The binder covers a face of β-strands on 3-aminobutyryl-CoA ammonia-lyase from the Terrabacteria group. This surface combines small nonpolar side chains and exposed backbone with acidic residues in the strands and arginines in and around an adjoining loop. The binder is a 69-residue miniprotein that meets it mainly through its own strands. All structures and outcomes here are computed predictions, with no measured affinities behind them.

Target sequence: MSETVTATLRARMTQKDAHYGGNLVDGARILQLFGDVVTEITVRMDGDEGLLSGYSEIEFKTPVYVGDYIEVSGLLVGRSRLRRVVEFTARKYIAARYEQGATRAELLGEPVVVCRAVGTAVIPRDAARRPSAGAVGTANADESRAE

Starting binder: MRPEEAAAKVRRFIRRYFGDAEIKLEEIEPDDDGSIFLLFAVRHRGRRYNVSADVYPSGSMWITVYRMN

A model of the two together, with the target as the first chain:
């Protein structure tokens, strides 16, 4: 039975996550959380933390502020013998509302995408398992072999 | 096989698989066993896909097609 491979975490943005003047959160903090997500995926698939080798896409779509709550998720969207490709999404689901008061915040009716990325992790050869039925799968996958 | 040749083989597969599509090579990395990893971003009829491949010296390929969110 094939299953979608995902990982998810939630975090509240704090003052130490701010980089610029004021309360604007550094995009690097979101990428750090993406790193945690891909590591969970490779641990579950391969029993190894792997090495995030790079991103093929990164888009910061919406500013993030101290006091915002972010849900980060990853979805396996590519696979080879030694590589796992993950699509990352970060969504703000609680927004700080400084204009309404220093400590005010709002649960959003519809979460807002703040960042999307695609990254690749590399697995050591001796940890990588040969693909077989049931170990890795997703409803959005379509695998084929060509000669 | 040279990386350029491997990319051409996978691009031909993508054209046969999707037909008219926008194809962008995102990654190309040789491995120490002579195989080559390739990652393509594909847009077809408004939908986004990743095509990942291992191409071996023999010319054999393992290709996966994933639909993106």
């Amino acid at each position: 039975m094939s299953e979608t491979v995902t990982a998810t975490l939630r975090a509240r943005m704090t003052q130490k996550d701010a980089h610029y003047g004021g309360n604007l959160v550094d995009g690097a903090r979101i990428l750090q959380l993406f790193g945690d997500v891909v590591t969970e995926i490779t641990v579950r698939m391969d029993g190894d933390e792997g090495l995030l080798s790079g991103y093929s896409e990164i888009e910061f779509k919406t500013p993030v502020y101290v006091g915002d709550y972010i849900e980060v998720s990853g979805l396996l969207v590519g696979r080879s013998r030694l590589r796992r490709v993950v699509e990352f999404t970060a969504r703000k689901y609680i927004a700080a509302r400084y204009e309404q008061g220093a400590t005010r915040a709002e649960l959003l009716g519809e979460p807002v995408v703040v960042c999307r990325a695609v990254g690749t992790a590399v697995i050591p050869r001796d940890a990588a398992r040969r693909p077989s039925a049931g170990a890795v799968g997703t409803a959005n996958a379509d695998e084929s072999r060509a000669e | 096989m040279r990386p350029e040749e491997a990319a051409a083989k996978v691009r031909r597969f993508i054209r046969r698989y999707f037909g008219d599509a926008e194809i962008k090579l995102e990654e190309i990395e040789p491995d120490d066993d002579g195989s080559i990893f390739l990652l393509f971003a594909v847009r077809h009829r408004g939908r986004r896909y990743n095509v990942s491949a291992d191409v071996y010296p023999s010319g054999s390929m393992w290709i996966t097609v994933y639909r993106m969110n």

In the starting model, binder Asp31, Asp32 and Asp33 form salt bridges with a cluster made up of target Arg81, Arg83 and Arg125, while binder Arg48 pairs with target Glu57 and Glu87. Binder Phe37, Leu39, Tyr66 and Met68 supply nonpolar packing, and binder Ser52, Asp54 and Thr64 hydrogen-bond to the target backbone. Each trial mutates the baseline, meaning the best design so far, and is compared with it.

## Trial 1: Glu26Asp

Glu26Asp lowers predicted affinity. Glu26, in the binder's first strand, rests against target Ser56, whereas the aspartate variant cannot be placed reliably on the target. The charge is unchanged, so the shorter reach of aspartate is a plausible cause. The starting design remains the baseline.

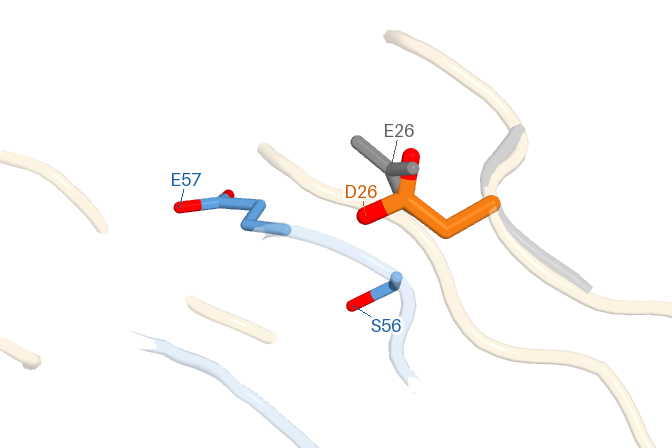
Glu26Asp is overlaid on the earlier pose, with the old side chain in gray, the new one in orange, and target Ser56 and Glu57 in blue. Throughout, dashed lines are the polar contacts of just the one model drawn; some don't hold up in repeat predictions, and the text doesn't count them.

## Trial 2: Arg48Met/Tyr66Phe

With Arg48Met/Tyr66Phe, predicted affinity falls sharply. In the baseline, binder Arg48 forms salt bridges with target Glu57 and Glu87, and binder Tyr66 lies over target Leu76, Val77, Gly78 and Thr138. The variant lacks both the positive charge and the ring hydroxyl, and its binding mode is uncertain. Either loss could matter, and neither mutation is kept.

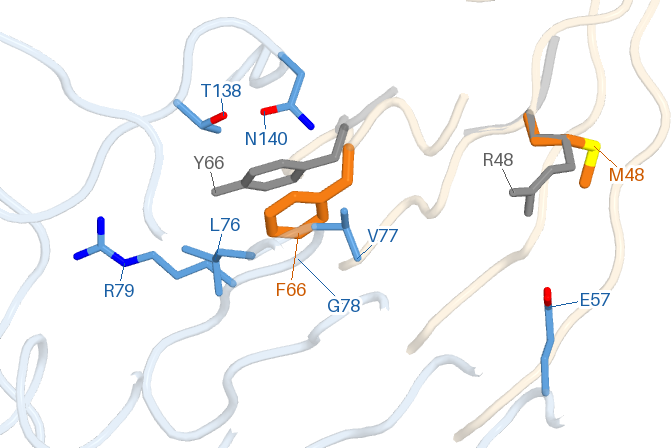
Arg48Met and Tyr66Phe are superimposed on the earlier pose near target Glu57, Leu76 to Arg79, Thr138 and Asn140.

## Trial 3: Lys9Ala/Trp62Glu/Asn69Gln

Lys9Ala/Trp62Glu/Asn69Gln raises predicted affinity, and all three mutations enter the baseline. Binder position 9, in the helix, has no persistent target contact before or after. In the fourth strand, Trp62 grazes target Ser144 and its replacement grazes target Gly137. The binder's last residue keeps its backbone hydrogen bond to target Glu87. These contacts do not explain the gain or single out one mutation.

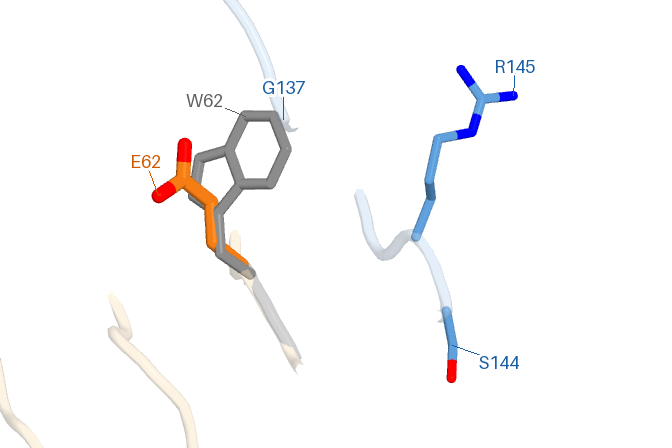
Trp62Glu is shown with target Gly137, Ser144 and Arg145.

## Trial 4: Ser52Ala

Ser52Ala brings a fall in predicted affinity and is dropped. Ser52, in the binder's third strand, hydrogen-bonds to the backbone of target Arg79. Alanine has no hydroxyl to make that bond, and the variant has no dependable pose, which suggests that the serine helps align the binder.

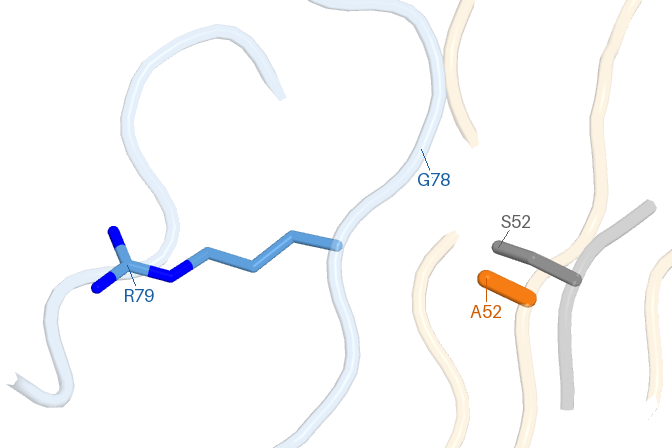
Ser52Ala appears beside target Gly78 and Arg79.

## Trial 5: Gln69Tyr

After Gln69Tyr, predicted affinity falls. The backbone of the binder's terminal glutamine hydrogen-bonds to target Glu87, but tyrosine only brushes that residue, and the binder moves. The bulky ring may be hard to accommodate while the backbone bond is intact. Gln69 stays.

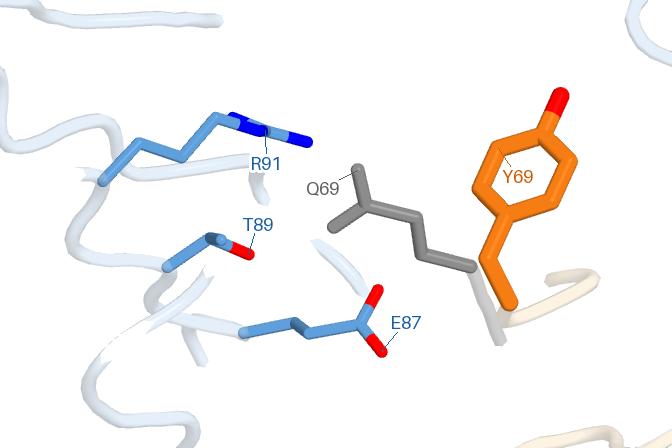
Gln69Tyr is drawn with target Glu87, Thr89 and Arg91.

## Trial 6: Ile63Met

Ile63Met leaves predicted affinity about level. Neither residue at this position in the binder's fourth strand holds a consistent target contact, although the pose changes. Exchanging a branched nonpolar side chain for a flexible one seems to matter little here, and the baseline retains Ile63.

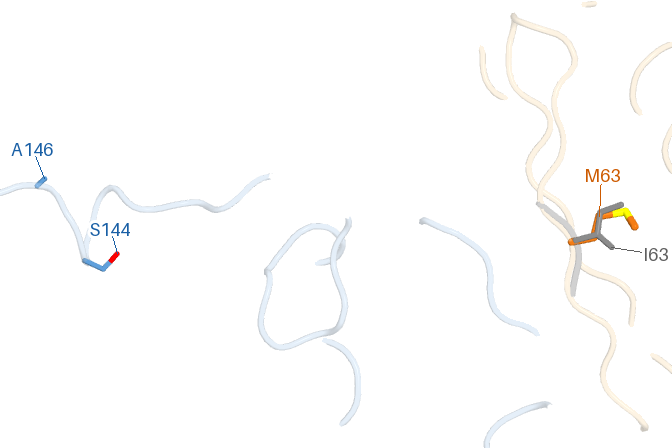
Ile63Met is shown near target Ser144 and Ala146.

## Trial 7: Phe37Gly/Arg48Pro

Phe37Gly/Arg48Pro sends predicted affinity steeply down. Binder Phe37 normally sits against target Ser80 and Arg83, and binder Arg48 pairs with target Glu87. The variant gives up both side chains, and no convincing complex emerges. Glycine and proline are also poor strand formers, so damage to the binder's sheet may add to the loss. Both mutations are rejected.

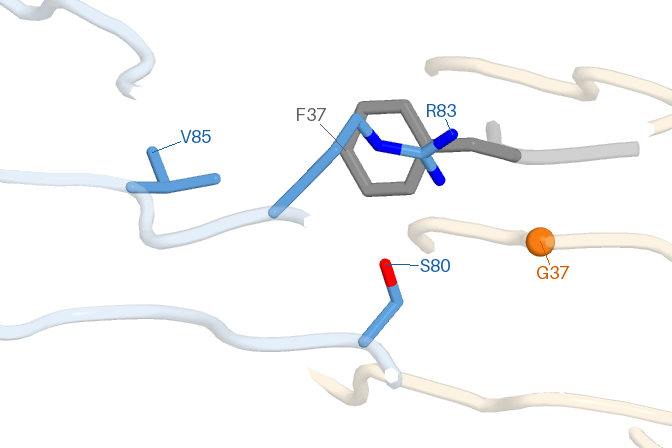
Phe37Gly appears with target Ser80, Arg83 and Val85.

## Trial 8: Ile63His

With Ile63His, predicted affinity is essentially unchanged. Unlike isoleucine, the histidine lies against target Ser144 and hydrogen-bonds to it. The binder also shifts, bringing its Thr64 against target Arg79. The added contacts bring no clear benefit, perhaps because Ser144 lies near the target's C-terminus, which may be mobile. Ile63 is retained.

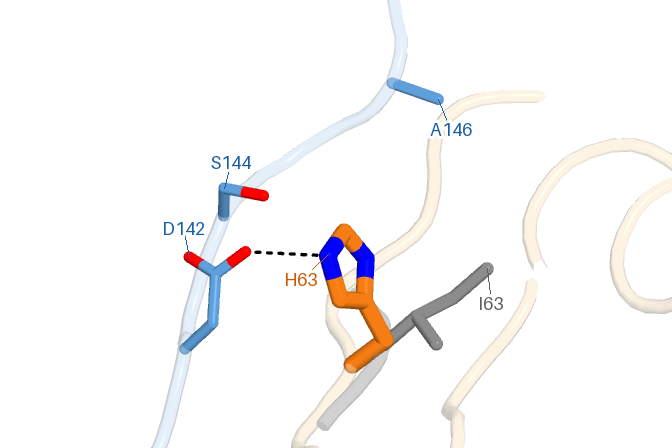
Ile63His is drawn alongside target Asp142, Ser144 and Ala146.

## Trial 9: Asp31Gln

Asp31Gln causes a large fall in predicted affinity. Asp31, in the binder's first strand, makes a salt bridge with target Arg83, and with glutamine the binder's placement becomes unreliable. Glutamine is both neutral and longer, so a short acidic side chain probably suits this arginine-rich patch. The baseline keeps its aspartate.

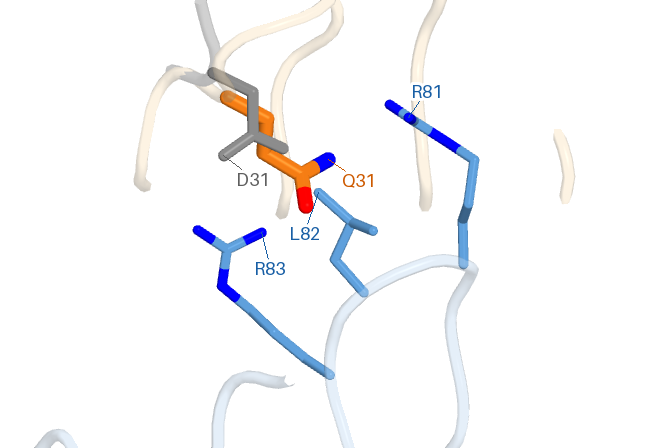
Asp31Gln is overlaid on the earlier pose beside target Arg81, Leu82 and Arg83.

## Trial 10: Glu62Asn/Val65Ile

For Glu62Asn/Val65Ile, predicted affinity falls far below the baseline, and the pair is discarded. Both positions lie in the binder's fourth strand, where Glu62 has only a glancing contact with target Gly137 and Val65 leans on target Asp142. The variant yields no trustworthy pose. These modest contacts do not account for so large a loss, and the effects of the two mutations cannot be separated.

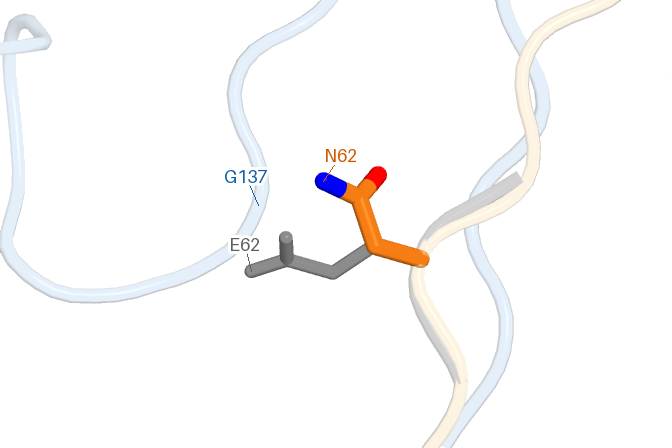
Glu62Asn is superimposed on the earlier pose near target Gly137.

## Trial 11: Glu26Lys

With Glu26Lys, predicted affinity rises. Binder Glu26 touches target Ser56 but puts a negative charge close to target Glu57. Lysine keeps the Ser56 contact, lies along Glu57 and forms a salt bridge with it. Turning repulsion into attraction likely explains the gain, even though the pose adjusts and binder Asp54 loses its packing against target Ser80. Lys26 is carried forward.

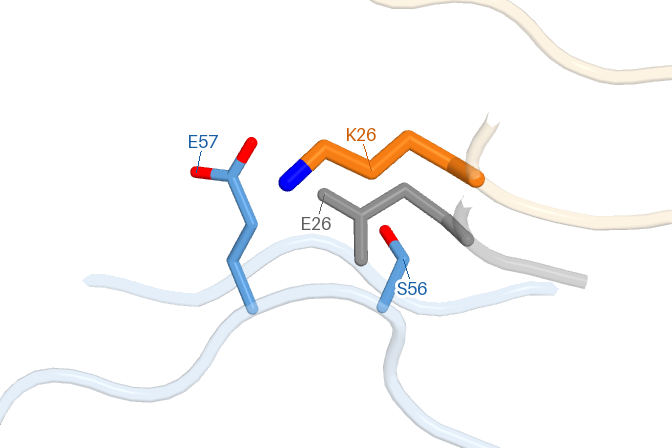
Glu26Lys is shown with target Ser56 and Glu57.

## Trial 12: Phe13Tyr/Phe37Trp/Glu62Asp

Phe13Tyr/Phe37Trp/Glu62Asp lowers predicted affinity greatly. In the baseline, Phe13 in the binder's helix skims target Val136 and Gly137, binder Phe37 fits against target Ser80 and Arg83, and binder Glu62 has no lasting contact. The variant cannot be positioned with confidence. Tryptophan may be too large for the space at position 37, but the other mutations could also be responsible. None is kept.

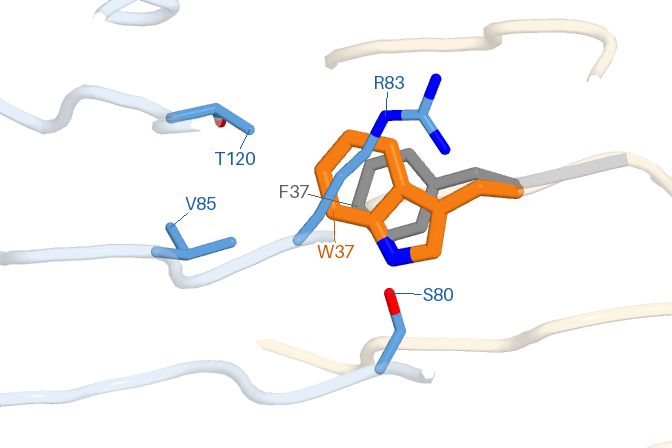
Phe37Trp is laid over the earlier pose with target Ser80, Arg83, Val85 and Thr120.

## Trial 13: Tyr66Phe

Tyr66Phe on its own reduces predicted affinity. Both rings cover target Leu76, Val77 and Gly78, but phenylalanine contacts target Ala139 in place of Ser2. The binder moves, and its Asn50 no longer rests on target Val77. The hydroxyl may therefore help seat the ring, although no specific hydrogen bond accounts for this. Tyr66 stays.

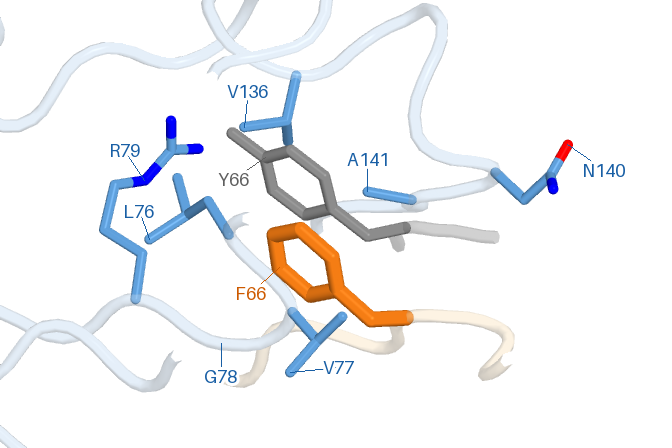
Tyr66Phe appears with target Leu76 to Arg79, Val136, Asn140 and Ala141.

## Trial 14: Arg12Leu/Ala41Ile

Under Arg12Leu/Ala41Ile, predicted affinity falls, so the baseline stands. Binder position 12 loses a faint contact with target Ser144, while position 41 in the second strand remains at the fringe of target Glu57. As the pose changes, binder Arg48 switches its salt bridge from target Glu87 to Glu57 and leaves the like charge of target Arg116. This mix of gains and losses offers no clear explanation.

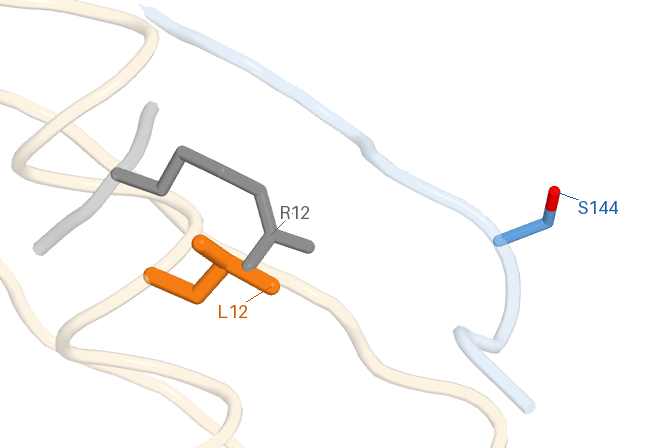
Arg12Leu is drawn near target Ser144.

## Trial 15: Ser52Ala

Ser52Ala, now made on the baseline carrying Lys26, again lowers predicted affinity. This time the model shows alanine lying against target Gly78, in place of the serine's hydrogen bond to the backbone of target Arg79. A small nonpolar contact apparently cannot repay the loss of that bond, and Ser52 is retained.

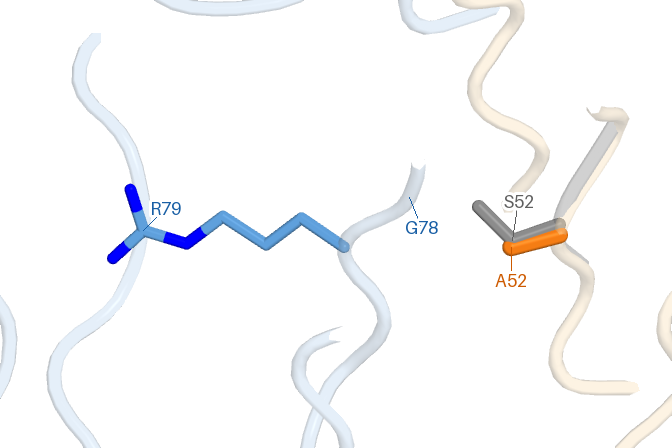
Ser52Ala is shown next to target Gly78 and Arg79.

## Trial 16: Lys26Glu/Ser58Phe/Tyr66His

Lys26Glu/Ser58Phe/Tyr66His produces a steep fall in predicted affinity and is rejected. Binder position 26 trades its salt bridge with target Glu57 for a close approach of like charges. Binder His66 still covers target Val77 and Gly78 but loses Ser2 and Leu76, while loop position 58 has no stable contact in either form. Binder Arg48 gains a salt bridge to target Glu57 without rescuing the variant. Trial 11 suggests that the charge reversal contributes, and the smaller ring may add to the cost.

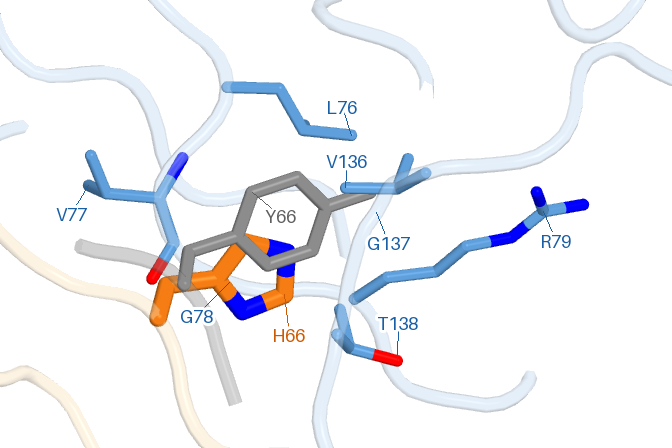
Tyr66His appears with target Leu76 to Arg79 and Val136 to Thr138.

## Trial 17: Glu29Gln/Leu39Val

Glu29Gln/Leu39Val lifts predicted affinity, and both mutations join the baseline. Binder position 29 stays in marginal contact with target Arg83, and Val39 reaches target Val85 less well than leucine does. Elsewhere, binder Phe37 gains packing against target Thr120 and binder Asn50 hydrogen-bonds to the backbone of target Val77, while binder Thr64 loses its bond to the backbone of target Arg79. The smaller, strand-favoring valine may let its neighbors settle closer, but neither mutation is tested alone.

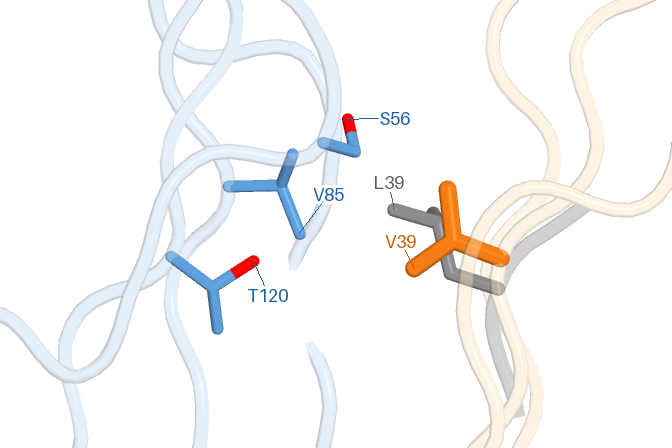
Leu39Val is drawn with target Ser56, Val85 and Thr120.

## Trial 18: Ser35Ala

With Ser35Ala, predicted affinity rises, making this variant the baseline. Ser35, in the binder's second strand, hydrogen-bonds to target Arg81, whereas alanine hardly reaches it. The contacts alone do not explain the gain. One possibility is that the hydroxyl adds little for an arginine that already has acidic binder residues nearby.

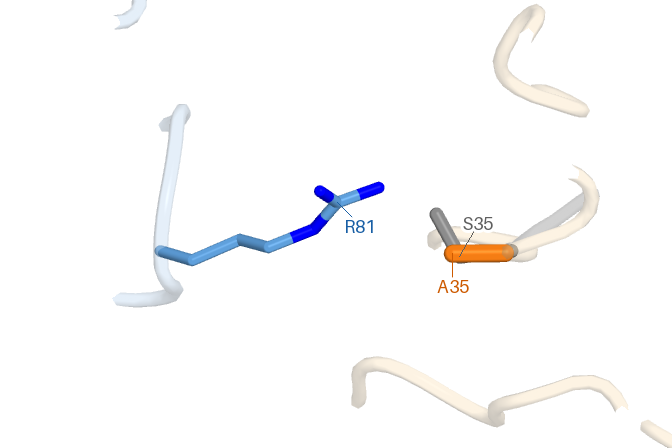
Ser35Ala is shown beside target Arg81.

## Trial 19: Tyr56Gln

Tyr56Gln makes predicted affinity fall heavily. Tyr56, in the binder's third strand, lies against target Arg81, and glutamine keeps only a trace of that contact. Binder Asp54 regains packing against target Ser80, which does not compensate. A broad aromatic face probably supports the arginine better than a flexible amide can, and Tyr56 stays.

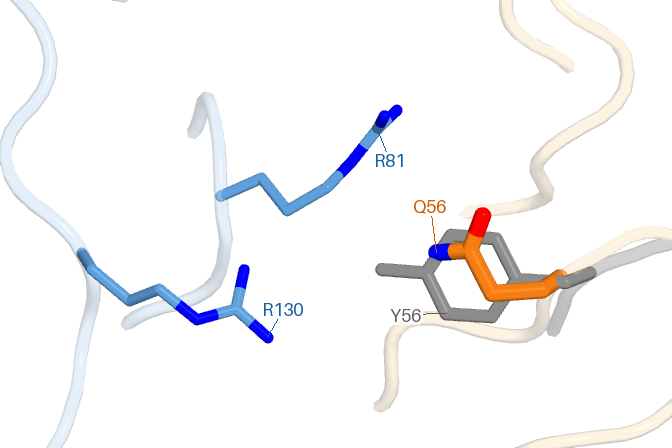
Tyr56Gln appears with target Arg81 and Arg130.

## The resulting design

The best design overall is the one from trial 18, with predicted affinity far above the start and a confidently modelled interface. It carries Lys9Ala/Glu26Lys/Glu29Gln/Ser35Ala/Leu39Val/Trp62Glu/Asn69Gln.

Final binder: MRPEEAAAAVRRFIRRYFGDAEIKLKEIQPDDDGAIFLVFAVRHRGRRYNVSADVYPSGSMEITVYRMQ

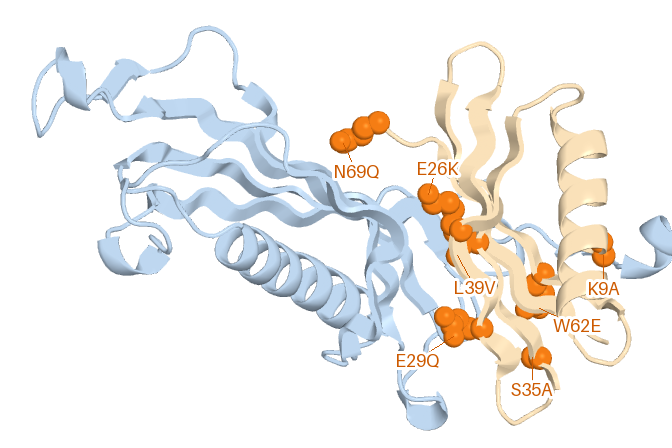
The final complex is shown with the target in pale blue, the binder in pale orange, and the side chains that differ from the start as orange spheres.

## What this target wants from a binder

The predictions favor charges matched to each patch of the target. Binder Asp31, Asp32 and Asp33 serve the cluster of target Arg81, Arg83 and Arg125, with direct evidence for the importance of Asp31. Opposite target Glu57, binder position 26 does best with the long, positive lysine. Binder Arg48 pairs with target Glu87 and looks worth keeping, though it is only ever mutated alongside another residue.

Aromatic packing and bonds to the target backbone carry much of the rest. The models favor binder Tyr56 against target Arg81, binder Tyr66 over target Leu76 to Gly78, and the small hydroxyl side chain of binder Ser52 near target Arg79. Phenylalanine at binder position 37 is supported only by combined mutations. In the final model, binder Gly59, Met61 and Ile63 also pair backbone to backbone with target Ala141, Ala139 and Gly137, respectively, and binder Glu62 forms a salt bridge with target Arg130. This argues for preserving the fourth strand, although its position 63 tolerates methionine and histidine.

Smaller side chains are favored at binder position 35, as alanine, and at position 39, as valine together with Gln29, so an extra contact is not always a predicted gain. The predictions weigh against an acid at binder position 26, glutamine at 31 or 56, loss of the hydroxyl at 52 or 66, and tyrosine at 69. With less certainty, they also disfavor glycine or tryptophan at 37 and methionine or proline at 48.